# Nanobody substitutions against a RelE/StbE family toxin

A lone tryptophan marks the binding site on this target, a type II toxin-antitoxin mRNA interferase toxin of the RelE/StbE family from the Parcubacteria group. Beside it lie a hydrophobic patch and a helix rich in charged side chains.

Target sequence: MLYRSSRFRRQWKRLSVRIRDEATARLEMLVRSEYDPLLNNHALSGKYAEYRSINVTNDFRIAYRRVPDGFYLIAVGTHSELYK

Starting nanobody: QGQLVESGGGLVQPGGSLRLSCADAGSGISKYLMAWYRQAPGKERELVARIFRSGDTYYADFVKGRFTISRDNAKSTLYLQMNSLKPEDTAMYYCARFSSSGDGFDFYWGQGTRVTVSA

Here is the predicted structure of the unmutated complex.
Amino acid sequence: MLYRSSRFRRQWKRLSVRIRDEATARLEMLVRSEYDPLLNNHALSGKYAEYRSINVTNDFRIAYRRVPDGFYLIAVGTHSELYK
Amino acid sequence: QGQLVESGGGLVQPGGSLRLSCADAGSGISKYLMAWYRQAPGKERELVARIFRSGDTYYADFVKGRFTISRDNAKSTLYLQMNSLKPEDTAMYYCARFSSSGDGFDFYWGQGTRVTVSA
Repeated sequence: MLYRSSRFRRQWKRLSVRIRDEATARLEMLVRSEYDPLLNNHALSGKYAEYRSINVTNDFRIAYRRVPDGFYLIAVGTHSELYK
Repeated sequence: QGQLVESGGGLVQPGGSLRLSCADAGSGISKYLMAWYRQAPGKERELVARIFRSGDTYYADFVKGRFTISRDNAKSTLYLQMNSLKPEDTAMYYCARFSSSGDGFDFYWGQGTRVTVSA
């Protein structure tokens, strides 16, 4: 199950169609195989220590955390936007 | 309730060709990210090829120019042309339709068509 934060929903709408499609494909992979190497899934640190990051394409990332029945999508954007 | 129906699988000799088809009876195929996946016995399902709504394509490394994904929007049909087939291409091949909307994400799979490559 994929849940979306208000921040994620807002950031998603600003993505190009191409990037939204790339992200959609990565989210299917996340649901099916959370640690697939193609995701480059890794834990975040500092003030984001409860979150993990997956790669979408180019410089785009998705930040998320686990919930009992799925994943809670926190943010989507460029590397610099997510880690500030 | 769109339904994805794969066809075109079968038995073929090494070096041969097959064309897989995936009919999307319930919706316009051009509105979706479409893909082919495969799964060999005892292995995980893996991406073969993807065609984005833009028409851009992506292929897994093992394809090495042997397969071509395409779509016919008028017929609501996705294709996978497979050339220079090898025994390691033996698998169940699945059509996939992925979308996102205000209501969330939708990941839909066909039932699969079997491809066997052997002498």

The structures and binding changes described here are computed predictions, not measurements. Residues are numbered sequentially along each chain, without an antibody numbering scheme.

At the start, the nanobody's CDR3 loop covers the patch formed by target Leu2, Phe8, Trp12, Leu27 and Leu73, while CDR1 and CDR2 meet the helix around target Asp21. Each step makes one substitution in the current lead, the best binder so far.

## Phenylalanine 107 to tyrosine

Binder Phe107, in CDR3, rests against target Leu2, Leu27 and Glu28. Is it true that tyrosine here would cost some binding?

It is: predicted binding falls, and phenylalanine stays. The tyrosine finds no steady contact, and binder Asp56 loses its salt bridge to target Arg18, although binder Tyr37 gains a hydrogen bond to target Glu28. The added hydroxyl probably suits the leucines poorly.

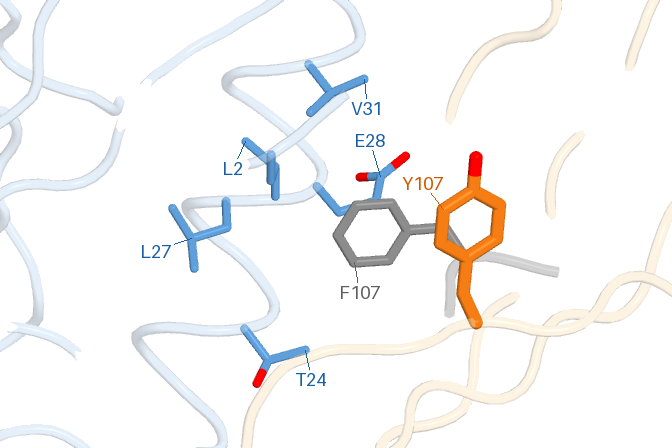
Phenylalanine 107 (gray) to tyrosine (orange), with target Leu2, Leu27 and Glu28 in blue. These views use one predicted model apiece and draw its polar contacts as dashes; only those that persist from model to model count as bonds in the text.

## Phenylalanine 107 to leucine

Is binding lower or higher when leucine replaces the same ring against target Leu2, Leu27 and Glu28?

Far lower, by prediction, so the current lead stands. The variant cannot be placed reliably on the target. Hydrophobicity alone seems insufficient without the ring's size and flat face.

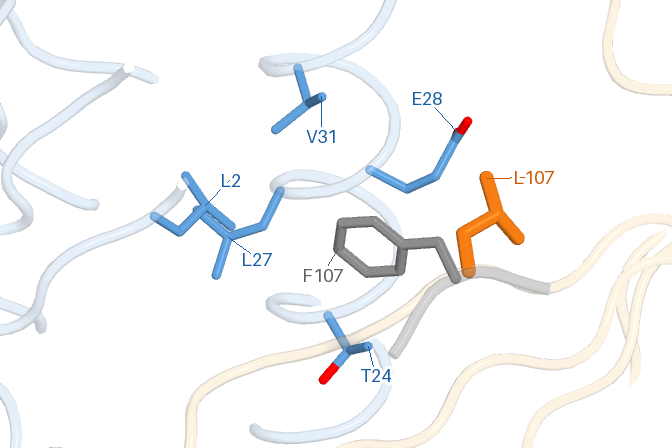
Phenylalanine 107 to leucine, overlaid on the earlier pose beside target Leu2, Leu27 and Glu28.

## Glycine 102 to proline

Binder Gly102, in CDR3, makes a backbone hydrogen bond to target Arg4. With proline here, does the binder become less sticky?

No, it is predicted to become stickier, and this variant is now the current lead. Pro102 lies against target Lys13 and Arg20 instead, and binder Phe98 gains target Thr24 and Ala25, while some CDR2 contacts with target Asp21 disappear. Replacing a flexible glycine may help the loop hold its shape.

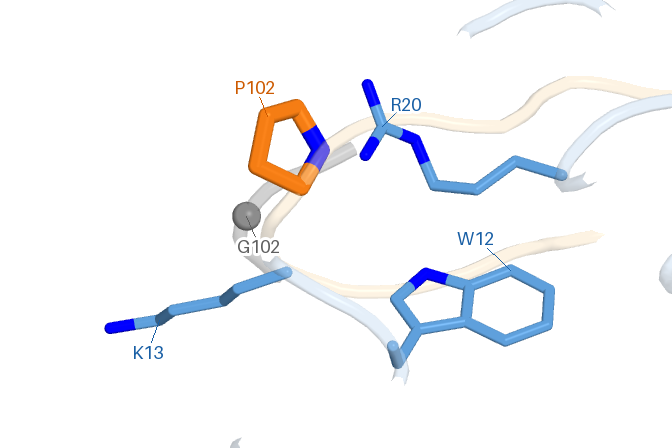
Glycine 102 to proline near target Trp12, Lys13 and Arg20, with the old binder overlaid on the new pose.

## Glycine 104 to valine

Binder Gly104, in CDR3, only grazes target Arg4 and Trp12. Would valine cost the binder some of its binding?

Yes, the predicted loss is large, and glycine stays. No dependable bound arrangement emerges. Such light contacts do not explain the result; perhaps the loop needs glycine's backbone angles or lacks room for a branched side chain.

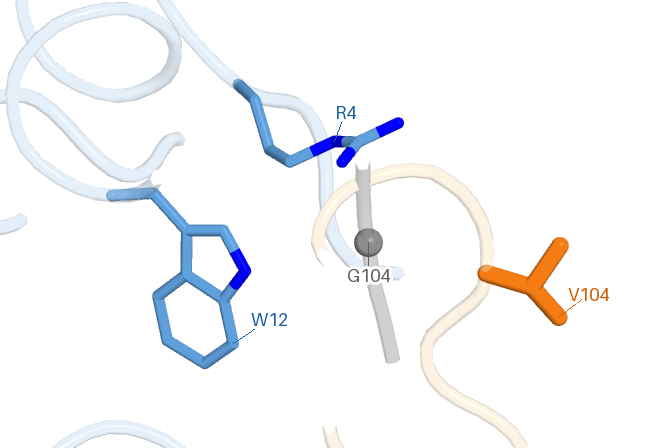
Glycine 104 to valine, overlaid on the earlier pose beside target Arg4 and Trp12.

## Serine 100 to glutamate

In the current lead, Ser100 of CDR3 touches target Arg20 and hydrogen-bonds to target Asp21. Is binding lower or higher with glutamate?

Higher, as computed, and this variant becomes the current lead. Glu100 forms a salt bridge with target Arg20 and both presses against and hydrogen-bonds to target Trp12. The CDR2 contacts with target Asp21 return, though backbone hydrogen bonds to target Trp12 and Arg32 go. Glutamate's reach and negative charge probably let it serve arginine and tryptophan together.

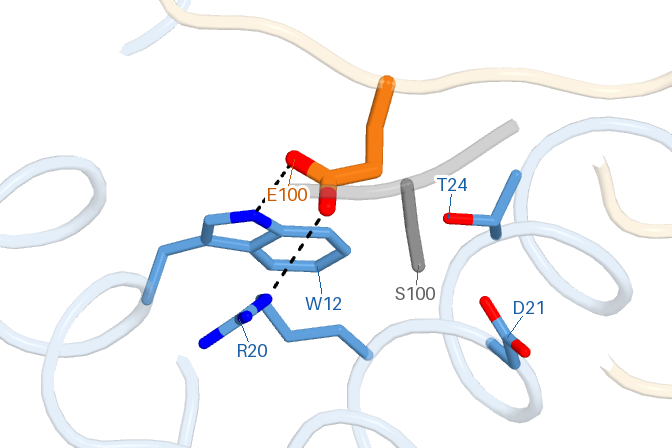
Serine 100 to glutamate, with target Trp12, Arg20 and Asp21.

## Phenylalanine 107 to valine

Binder Phe107 still meets target Leu2, Leu27 and Glu28. Does valine here make the binder less sticky?

Yes, far less sticky in the prediction, and the substitution is dropped. The modelled complex is uncertain, but valine is probably too short to fill the space the ring leaves.

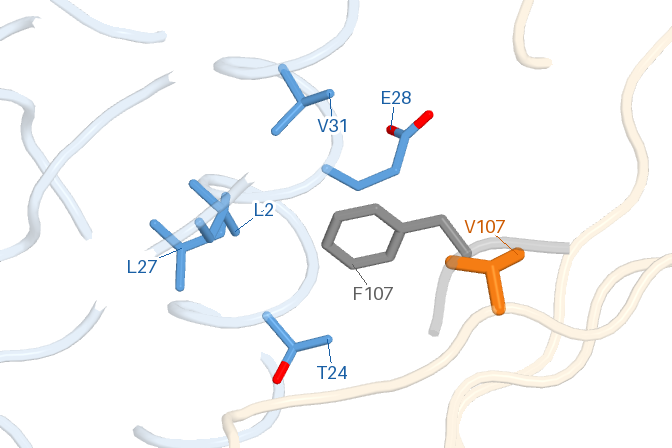
Phenylalanine 107 to valine, with target Leu2, Leu27 and Glu28.

## Glutamate 100 to tyrosine

Binder Glu100 links target Trp12 and Arg20. Is it true that tyrosine would give up some binding?

True, much of the predicted binding is lost, so glutamate stays. Tyr100 touches both residues and hydrogen-bonds to the arginine, but forms no salt bridge, and binder Arg53 loses contacts with target Val17 and Asp21. A bulky neutral ring appears a poor substitute for the charge.

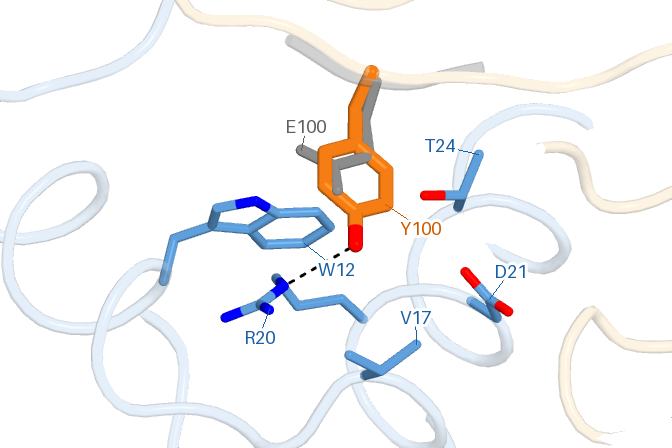
Glutamate 100 to tyrosine, with target Trp12, Val17, Arg20 and Asp21.

## Phenylalanine 107 to proline

Does binding end up lower or higher when proline replaces binder Phe107 beside target Leu2, Leu27 and Glu28?

Predicted binding is much lower, and the current lead is unchanged. Pro107 makes no lasting contact, and binder Glu100 lets go of target Trp12, although binder Tyr37 picks up target Glu28. Proline may distort CDR3 as well as removing the ring's packing.

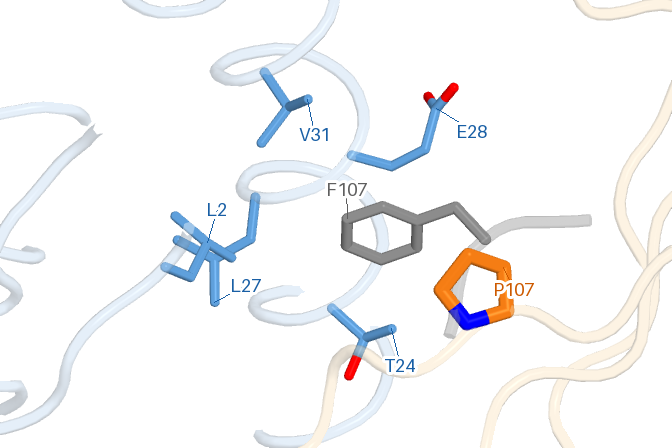
Phenylalanine 107 to proline, with target Leu2, Leu27 and Glu28.

## Phenylalanine 52 to threonine

Binder Phe52, in CDR2, lies across target Arg18, Asp21 and Glu22. Is the threonine variant less sticky toward the target?

Yes, it is modelled as far less sticky and is set aside. Its position on the target is unresolved. Charged residues have carbon stretches too, which a broad ring probably covers better than a small polar side chain does.

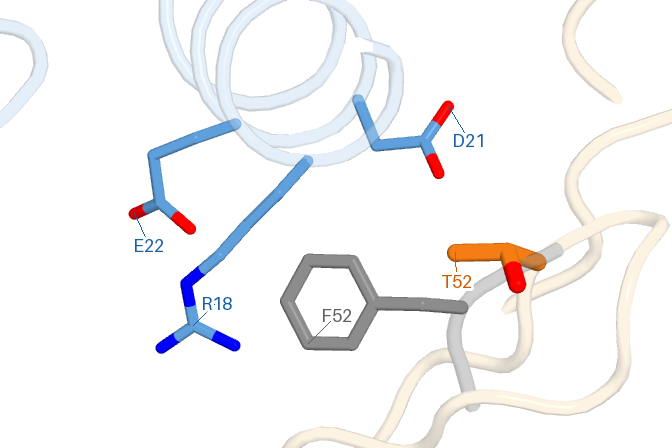
Phenylalanine 52 to threonine, with target Arg18, Asp21 and Glu22.

## Leucine 33 to valine

Binder Leu33, in CDR1, touches target Asp21 and Ala25. Would shortening it to valine cost binding?

It would: computed binding drops, and leucine stays. Val33 keeps only the aspartate contact, and CDR2 loses packing against target Val17 and Arg18. Binder Tyr37 gains hydrogen bonds to target Glu28 and Arg32, but these apparently cannot make up for leucine's reach.

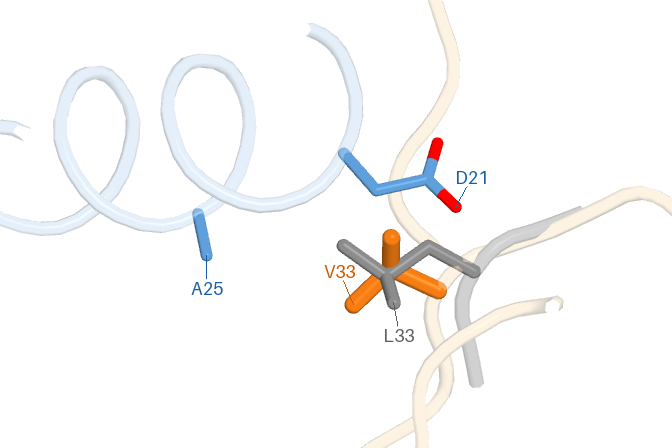
Leucine 33 to valine, with target Asp21 and Ala25.

## Phenylalanine 52 to arginine

Is binding lower or higher with arginine in place of binder Phe52, over target Arg18, Asp21 and Glu22?

Far lower in the prediction, so phenylalanine remains. Arg52 forms a salt bridge with target Glu22, but the ring's packing goes, as does the bridge from binder Asp56 to target Arg18. The new charge pair seems worth less than what it displaces.

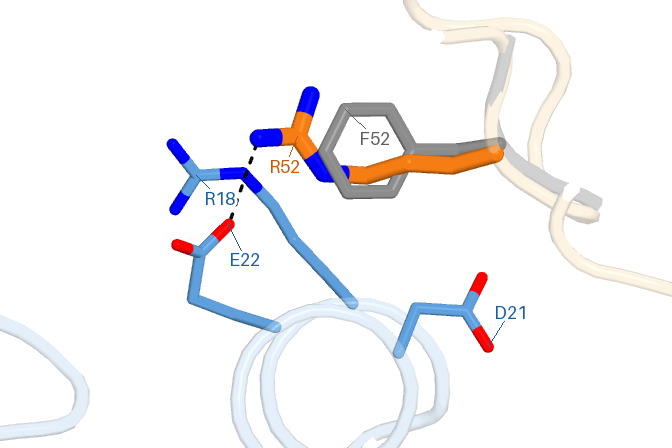
Phenylalanine 52 to arginine, with target Arg18, Asp21 and Glu22.

## Glutamate 100 to tryptophan

Binder Glu100 hydrogen-bonds to target Trp12 and pairs with target Arg20. Does tryptophan here leave the binder less sticky?

Yes, it is expected to be much less sticky, and glutamate is kept. No trustworthy complex results. As with tyrosine, added bulk and lost charge are the likely causes.

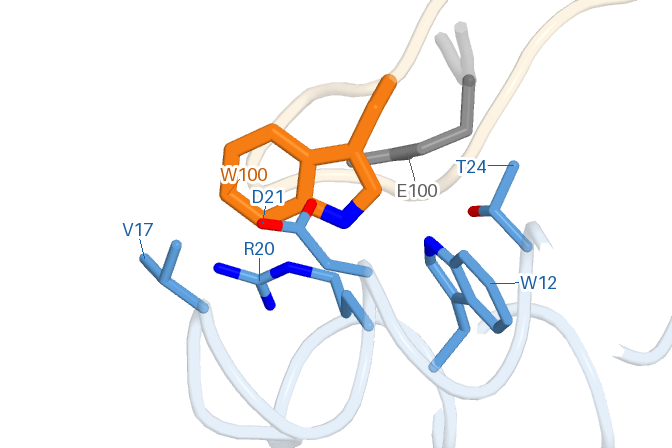
Glutamate 100 to tryptophan, with target Trp12, Arg20 and Asp21.

## Arginine 53 to phenylalanine

Binder Arg53, in CDR2, touches target Val17 and holds target Asp21 by a salt bridge and a backbone hydrogen bond, but sits near the like-charged target Arg20. Would phenylalanine cost binding?

Yes, predicted binding falls sharply, and arginine stays. The variant has no convincing placement. The salt bridge probably matters more than any relief from repulsion.

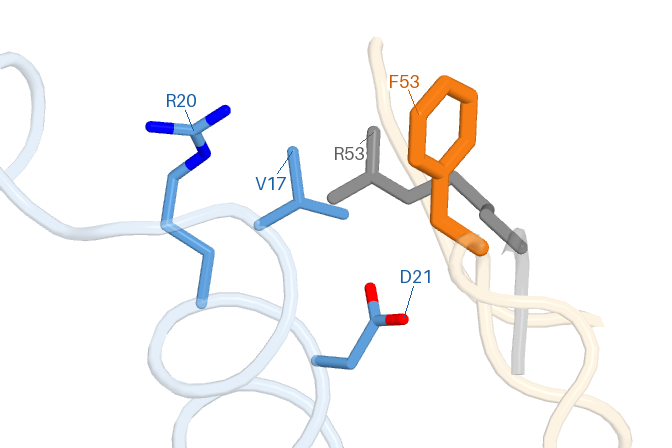
Arginine 53 to phenylalanine, with target Val17, Arg20 and Asp21.

## Arginine 53 to methionine

Is binding lower or higher when flexible, uncharged methionine replaces binder Arg53 against target Val17 and Asp21?

Much lower, as modelled, and the current lead holds. The binding geometry is again uncertain. Together, the two neutral replacements suggest that this position needs its positive charge.

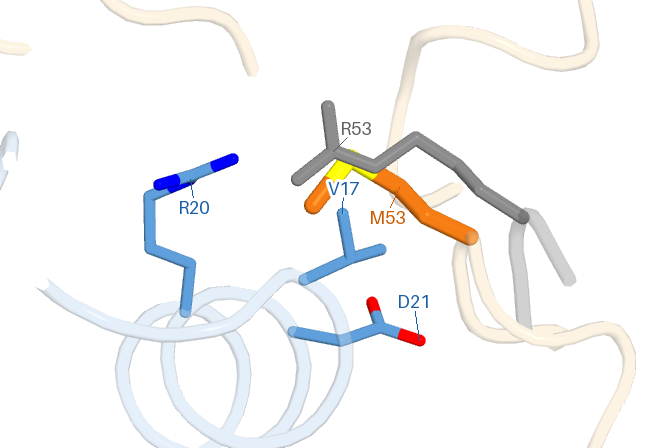
Arginine 53 to methionine, with target Val17, Arg20 and Asp21.

## Phenylalanine 107 to glutamate

With glutamate replacing binder Phe107 next to target Leu2, Leu27 and Glu28, does the binder become less sticky?

Yes, far less by prediction, so the substitution is discarded. No clear bound position emerges. A carboxylate would probably be ill suited to the leucines and repelled by target Glu28.

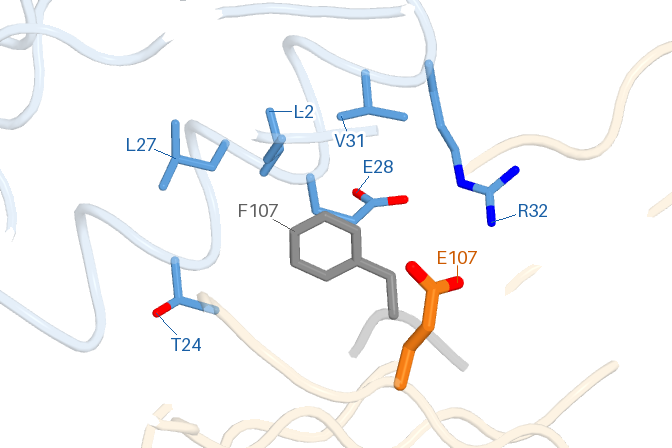
Phenylalanine 107 to glutamate, with target Leu2, Leu27, Glu28 and Arg32.

## Phenylalanine 105 to leucine

Binder Phe105, in CDR3, nestles among target Leu2, Phe8, Trp12 and Leu27. Is it true that leucine would sacrifice some binding?

True, and the computed loss is large, so phenylalanine stays. The variant's contacts cannot be read with confidence. Leucine presumably fills this patch less fully and gives up ring-to-ring contact with the target's aromatics.

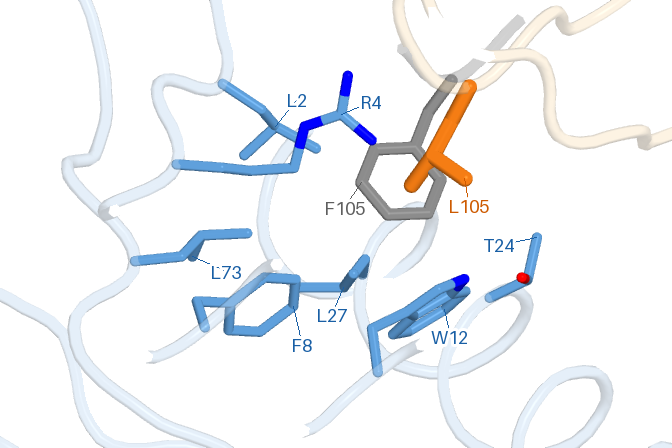
Phenylalanine 105 to leucine, with target Leu2, Phe8, Trp12 and Leu27.

## Phenylalanine 52 to tryptophan

Is binding lower or higher when tryptophan takes the place of binder Phe52 on target Arg18, Asp21 and Glu22?

Predicted binding is far lower, and the current lead remains. The complex is poorly defined. With smaller, charged and larger replacements all faring badly, this spot seems closely fitted to phenylalanine.

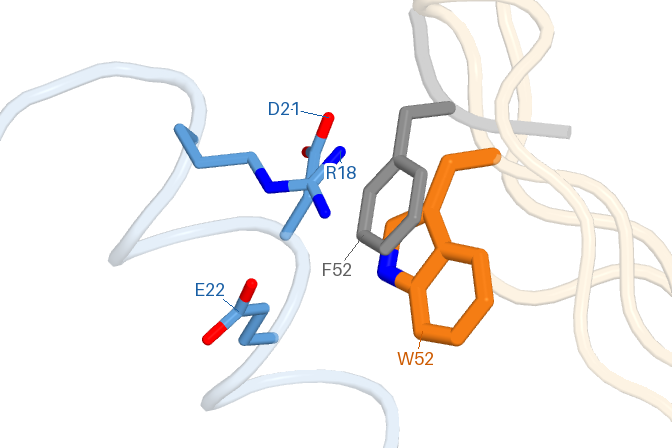
Phenylalanine 52 to tryptophan, with target Arg18, Asp21 and Glu22.

## Proline 102 to histidine

In the current lead, Pro102 makes a backbone hydrogen bond to target Arg4, as the original glycine does in the starting design. Does histidine make the binder less sticky?

No, it is predicted to be about equally sticky, and proline is kept. His102 retains the bond, which needs no particular side chain. The earlier gain may therefore owe more to replacing glycine than to proline itself.

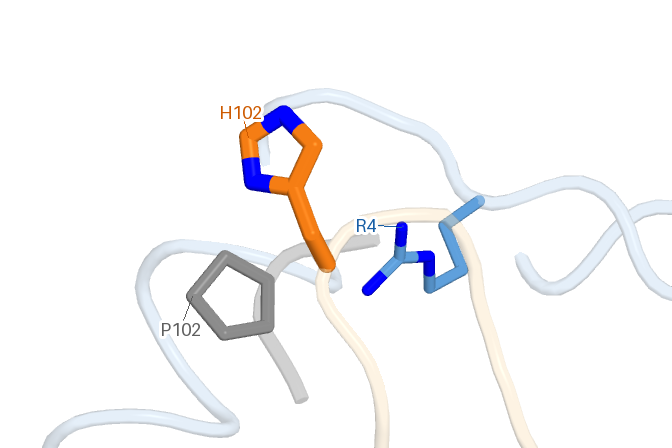
Proline 102 to histidine, with target Arg4.

## What does this target want from a binder?

The best design combines glycine 102 to proline with serine 100 to glutamate. It is predicted to bind far better than the starting nanobody, with moderate confidence in the modelled interface.

Final sequence: QGQLVESGGGLVQPGGSLRLSCADAGSGISKYLMAWYRQAPGKERELVARIFRSGDTYYADFVKGRFTISRDNAKSTLYLQMNSLKPEDTAMYYCARFSESPDGFDFYWGQGTRVTVSA

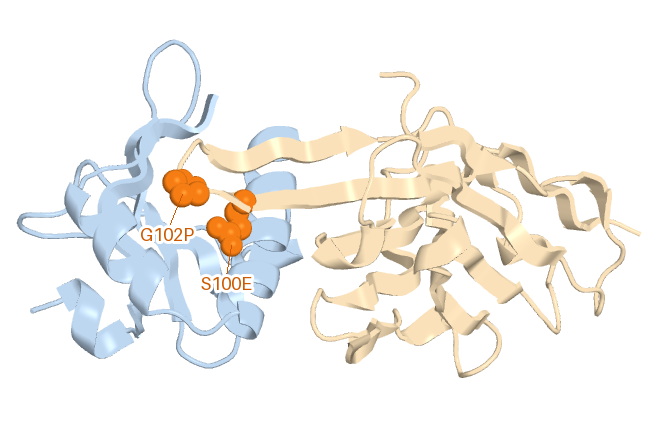
The whole final complex, with the target pale blue, the binder pale orange, and the side chains of binder Glu100 and Pro102 as orange spheres.

On the hydrophobic patch, the predictions favor phenylalanine at binder positions 105 and 107, with glutamate at 100 linking target Trp12 and Arg20. Within the same loop they prefer glycine to valine at 104 and accept proline or histidine at 102. Along the charged helix, they favor binder Phe52 as a flat cover, binder Arg53 as the partner of target Asp21, and binder Leu33 for its reach to target Ala25.

They argue against shrinking any of these phenylalanines, adding bulk or polarity at 52 or 107, shortening the side chain at 33, and trading the charges at 53 and 100 for large neutral side chains. A new hydrogen bond or salt bridge is no assurance of better predicted binding when it comes at the expense of close packing.